# Editing a nanobody against ribonuclease VapC

The target is ribonuclease VapC from Actinomycetota: MELRDAGARRWLLLDKSALARSGRLDPALGSPCLCAITRLEMLYSARSADAYEQLETELDVFHELSIDAETIAIARTAQRELAAQAHHRVPIPDLLIAACAQQHQAALLHLDRHYDVLARVLAFTPLRLEPRSPAVGG

The starting nanobody, numbered sequentially along its chain: EVQLVESGGGLVQPGGSLRLSCTASGMDSDDNIMGWYRQAPGNQRELAATINSRGYTYYADSVKGRFTISRDKNTVYLQMNSLKPEDTAVYYCHLVIPEDRTYAYEYWGQGTQVTVSS

All structures and outcomes here come from computer prediction, and none has been measured in an experiment.

## 1. What does T102S do in CDR3?

T102S leaves predicted binding about the same. Serine keeps threonine's contact with target Q105 and adds a hydrogen bond to the backbone of target H104, while binder Y103 loses touch with target A8. The starting sequence remains the working design.

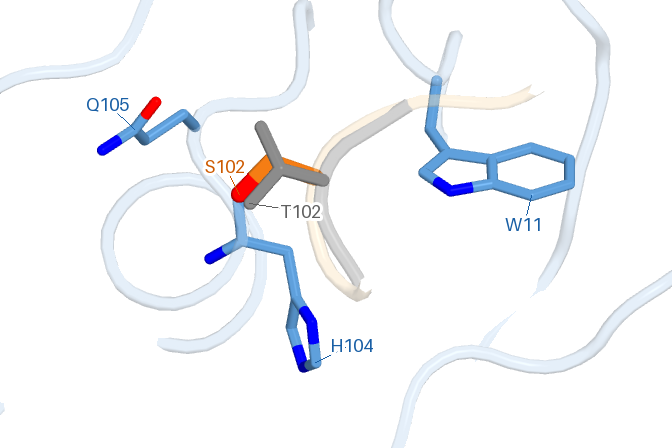
T102S beside target W11, H104 and Q105, with the old side chain gray, the new one orange and target residues blue. Throughout, dashed lines are the polar contacts of just the one model drawn; some don't hold up in repeat predictions, and the text doesn't count them.

## 2. How does Y56D fare in CDR2?

Y56D makes little difference to expected affinity and is not kept. Tyrosine lies against target T57 and D60, whereas aspartate touches D60 and V61. This brings two negative charges close together, which the site appears to tolerate.

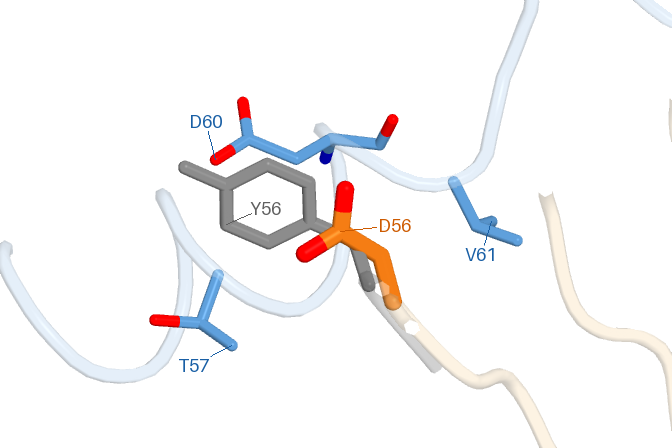
Y56D with target T57, D60 and V61.

## 3. What happens with P98Y and Y107W together?

The pair is predicted to diminish binding sharply and is dropped. In CDR3, P98 rests against target W11 and H63, and Y107 against target A6. The variant cannot be placed reliably on the target, so its contacts are unknown. Both edits add bulk, but neither can be blamed individually.

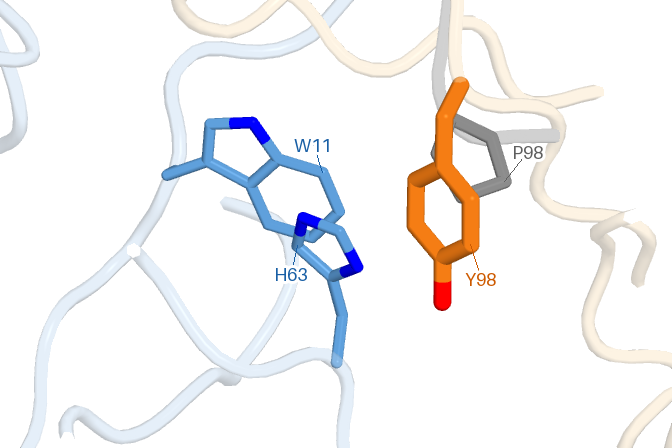
P98Y with target W11 and H63.

## 4. What comes of combining Y56F and T102Y?

Together they give a predicted gain, and both enter the working design. Phenylalanine retains the contacts with target T57 and D60 without tyrosine's hydroxyl. The ring at binder position 102 covers target H104 as well as Q105, and neighboring R101 gains a salt bridge to target E70. The broader CDR3 contact may help, though this variant cannot separate the two edits.

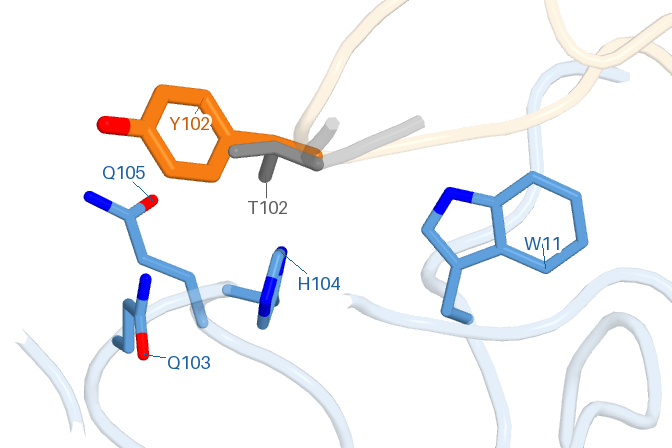
T102Y with target W11, Q103, H104 and Q105.

## 5. What is the effect of Y103L?

Y103L is expected to reduce affinity, so tyrosine stays. In the working design this CDR3 ring touches target L3, while leucine meets target R4 instead. That swap alone does not explain the loss.

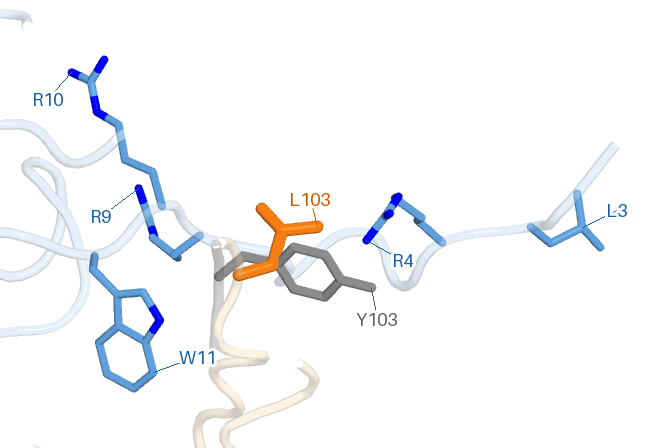
Y103L with target L3, R4, R9, R10 and W11.

## 6. Does I33M in CDR1 matter?

I33M is predicted to boost binding and is carried forward. Both isoleucine and methionine only graze target V61 and H63. Elsewhere, binder N52 gains a hydrogen bond to the backbone of target V61, and the backbone of binder D100 gains one to target W11. The benefit may be indirect, with the flexible, unbranched methionine letting nearby loops settle.

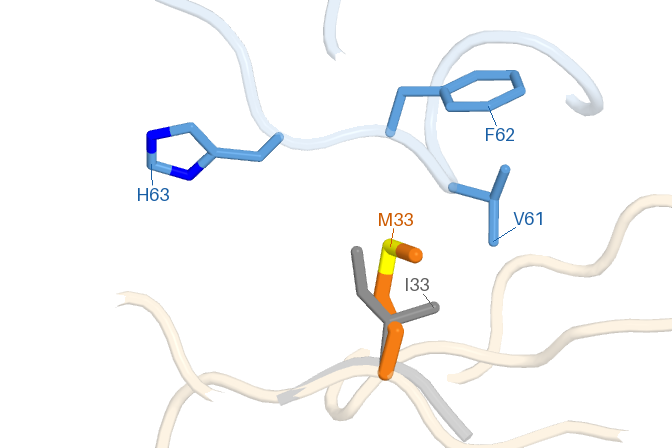
I33M with target V61, F62 and H63.

## 7. How does T50F change the interface?

T50F brings a predicted loss and is set aside. This CDR2 threonine sits against target V61, but the larger phenylalanine only brushes V61 and P32. A new contact between binder E106 and target S31 does not compensate. The compact side chain probably fits this spot more closely.

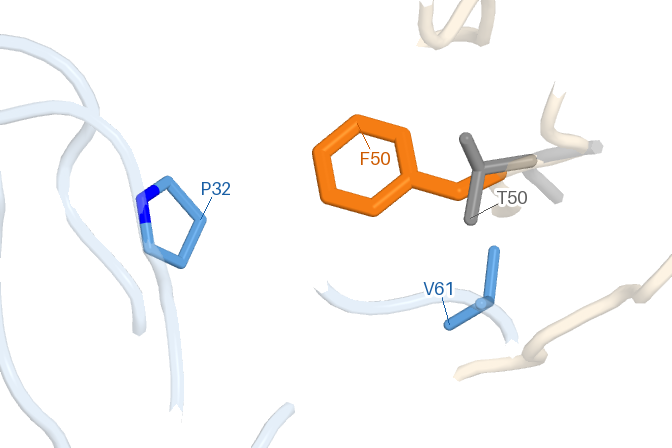
T50F with target P32 and V61.

## 8. What follows from F56R?

Expected affinity falls with F56R, and phenylalanine is retained. Arginine touches the same target residues, T57, D60 and V61, and adds a salt bridge to D60. The contacts therefore do not account for the drop, although in general an exposed charge pair may not repay the cost of shedding water and immobilizing a long side chain.

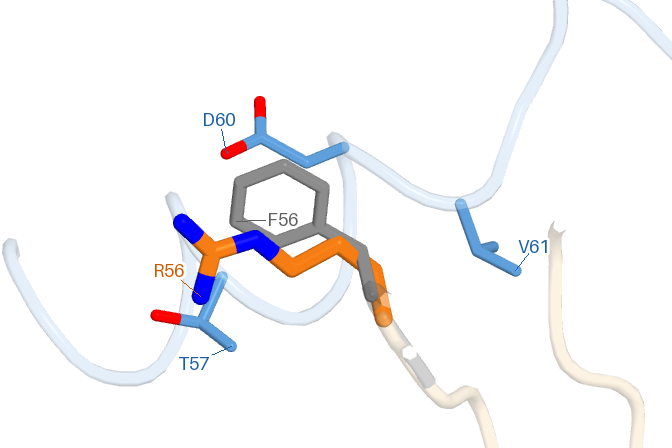
F56R with target T57, D60 and V61.

## 9. How does Y103W compare with the working design?

Y103W is predicted to diminish binding and is not adopted. Tyrosine now lies along target R9 and R10, and tryptophan extends that contact to A8. Across the interface, however, binder Y58 loses its contact with target E58. The larger ring may shift how the nanobody sits.

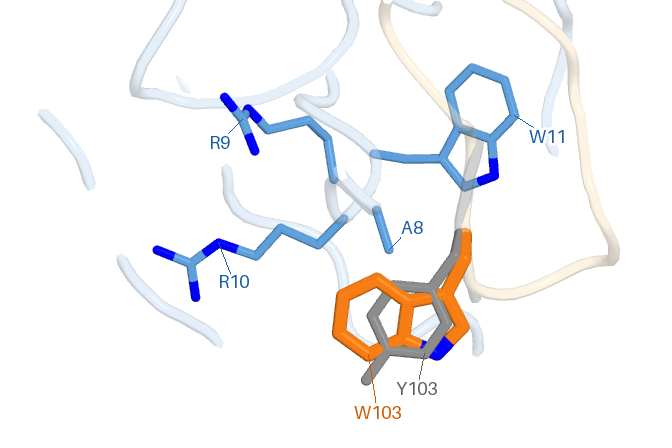
Y103W with target A8, R9, R10 and W11.

## 10. What does P98A do?

The result of P98A is a predicted loss, so proline stays. Alanine still touches target W11 and H63, but binder Y58 loses contact with target E58 and F62. Proline restricts the backbone, and it may hold CDR3 in a shape that helps seat the rest of the binder.

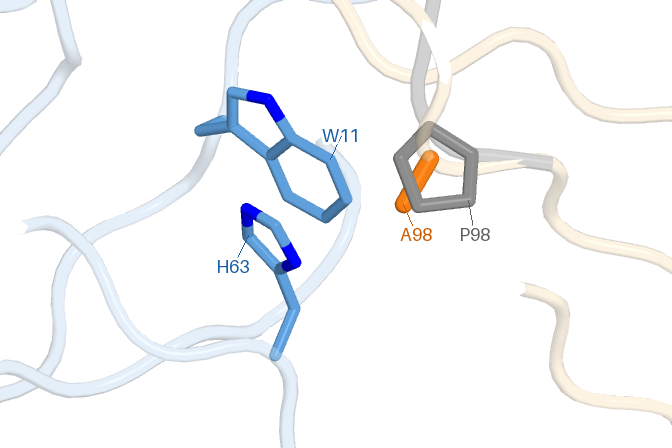
P98A with target W11 and H63.

## 11. What happens with F56L?

F56L is expected to reduce affinity greatly and is discarded. Phenylalanine spans target T57, D60 and V61, while the leucine variant yields no dependable model of the complex. Losing the ring is an incomplete explanation, since aspartate was tolerated here in an earlier background.

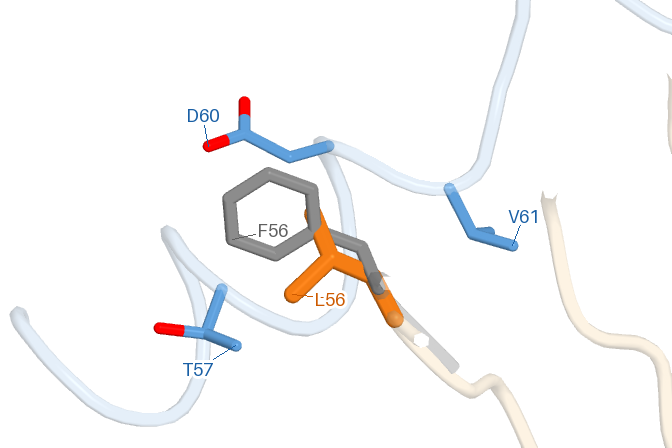
F56L with target T57, D60 and V61.

## 12. How do I51L and T57L fare together?

These CDR2 edits produce a predicted loss, and neither is kept. Before and after, binder residue 51 only skims target V61, and binder residue 57 skims target T57, E58 and V61. Binder E106 gains contact with target S31, while binder Y58 loses target E58. A change in loop shape is plausible, but it cannot be assigned to either edit.

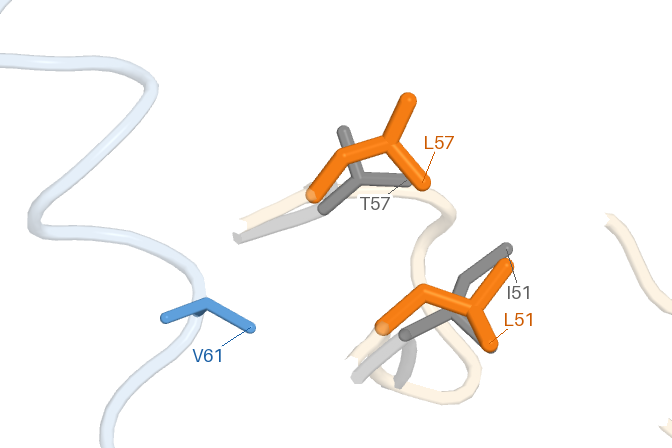
T57L and I51L with target V61.

## 13. What is the effect of E106Q?

E106Q is expected to enhance affinity and joins the working design. In CDR3, glutamine preserves glutamate's backbone pairing with target G7, contact with R9 and hydrogen bond to S31. It also touches target P27 and hydrogen bonds to the backbones of P27 and G30. The likely reason is that an amide can donate hydrogen bonds to backbone carbonyls, which a charged carboxylate cannot.

Elsewhere, binder Y102 gains backbone pairing with target W11, and binder Y58 trades target E58 for L19.

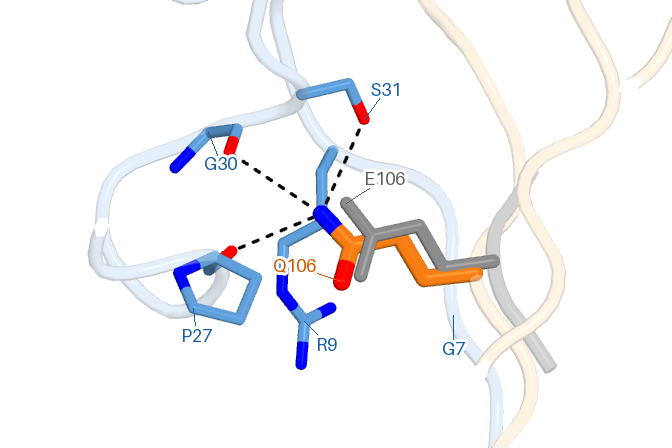
E106Q with target G7, R9, P27, G30 and S31.

## 14. What comes of pairing F56S with Y103T?

Predicted binding holds about level with these two edits, and the working design stands. Serine gives up contact with target T57 but keeps D60 and V61 and hydrogen bonds to D60. Threonine keeps target R9 and loses R10. Binder R54 gains a salt bridge to target D60, and binder W108 reaches target L3. These additions may offset the removal of two rings.

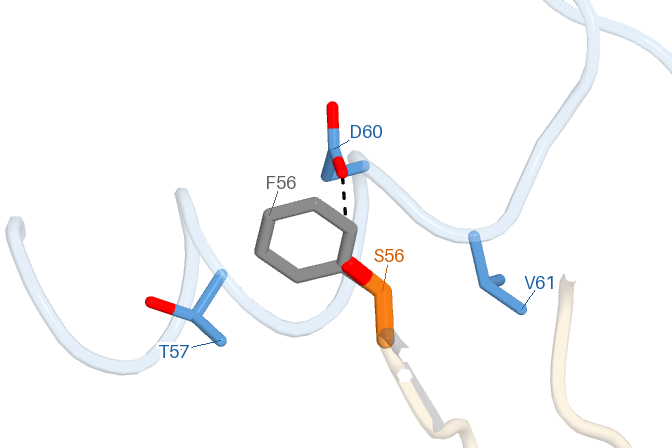
F56S with target T57, D60 and V61.

## 15. What does A104P do in CDR3?

A104P is predicted to diminish binding and is left out. Alanine touches target W11 and pairs its backbone with target R9. Proline touches R9, R10, W11 and S31, but the pairing disappears, probably because proline has no backbone NH to donate.

Binder D100 also loses its hydrogen bond to target W11, and binder Y58 loses target L19 and F62. New hydrogen bonds from binder L47 to target G23 and from binder Y103 to target Q105 do not make up the difference.

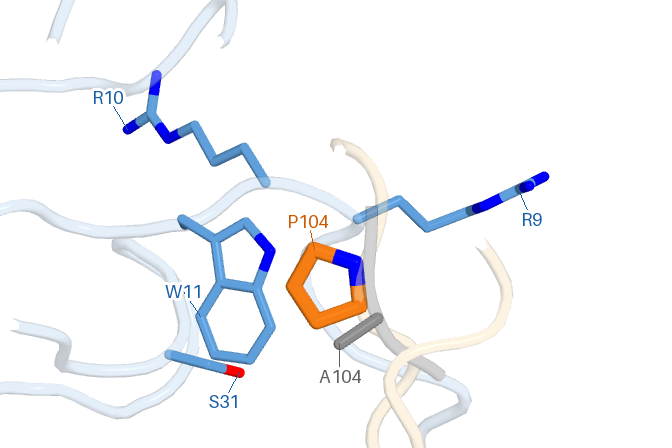
A104P with target R9, R10, W11 and S31.

## What does this target want from a binder?

The best design carries I33M, Y56F, T102Y and E106Q. It is confidently modelled and predicted to bind far better than the start.

Its sequence is: EVQLVESGGGLVQPGGSLRLSCTASGMDSDDNMMGWYRQAPGNQRELAATINSRGFTYYADSVKGRFTISRDKNTVYLQMNSLKPEDTAVYYCHLVIPEDRYYAYQYWGQGTQVTVSS

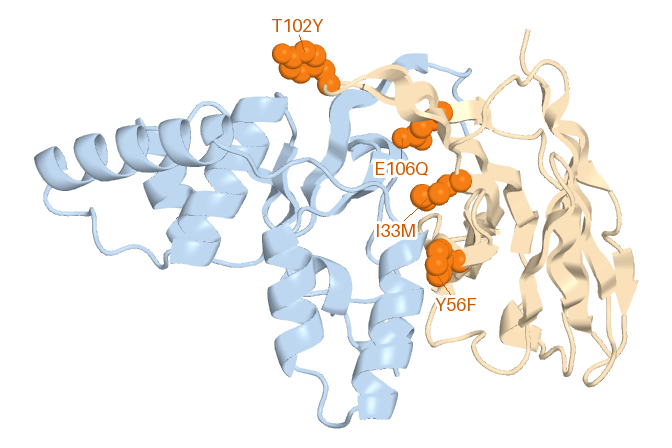
The final complex, with the target pale blue, the binder pale orange and side chains that differ from the start as orange spheres.

The predictions favor a CDR3 that runs along the target's strand, with the backbones of binder Y102, A104 and Q106 pairing with target W11, R9 and G7. They favor a neutral amide at 106, proline at 98 and tyrosine at 103 over leucine or tryptophan. Binder R101 supplies a positive charge for target E70, and framework Y37 and W108 rest on target P27.

Around target D60 and V61, the favored CDR2 has compact T50, hydrogen bonds from N52 and R54, and rings at 56 and 58, with M33 nearby in CDR1. The support for F56 and Y102 over the starting residues comes only from their joint introduction, and small polar residues at 56 were tolerated in the variants tried.

The predictions argue against proline at 104, a bulky ring at 50, leucine or arginine at 56, and the pairs P98Y with Y107W and I51L with T57L. An extra contact or salt bridge does not by itself bring a predicted gain.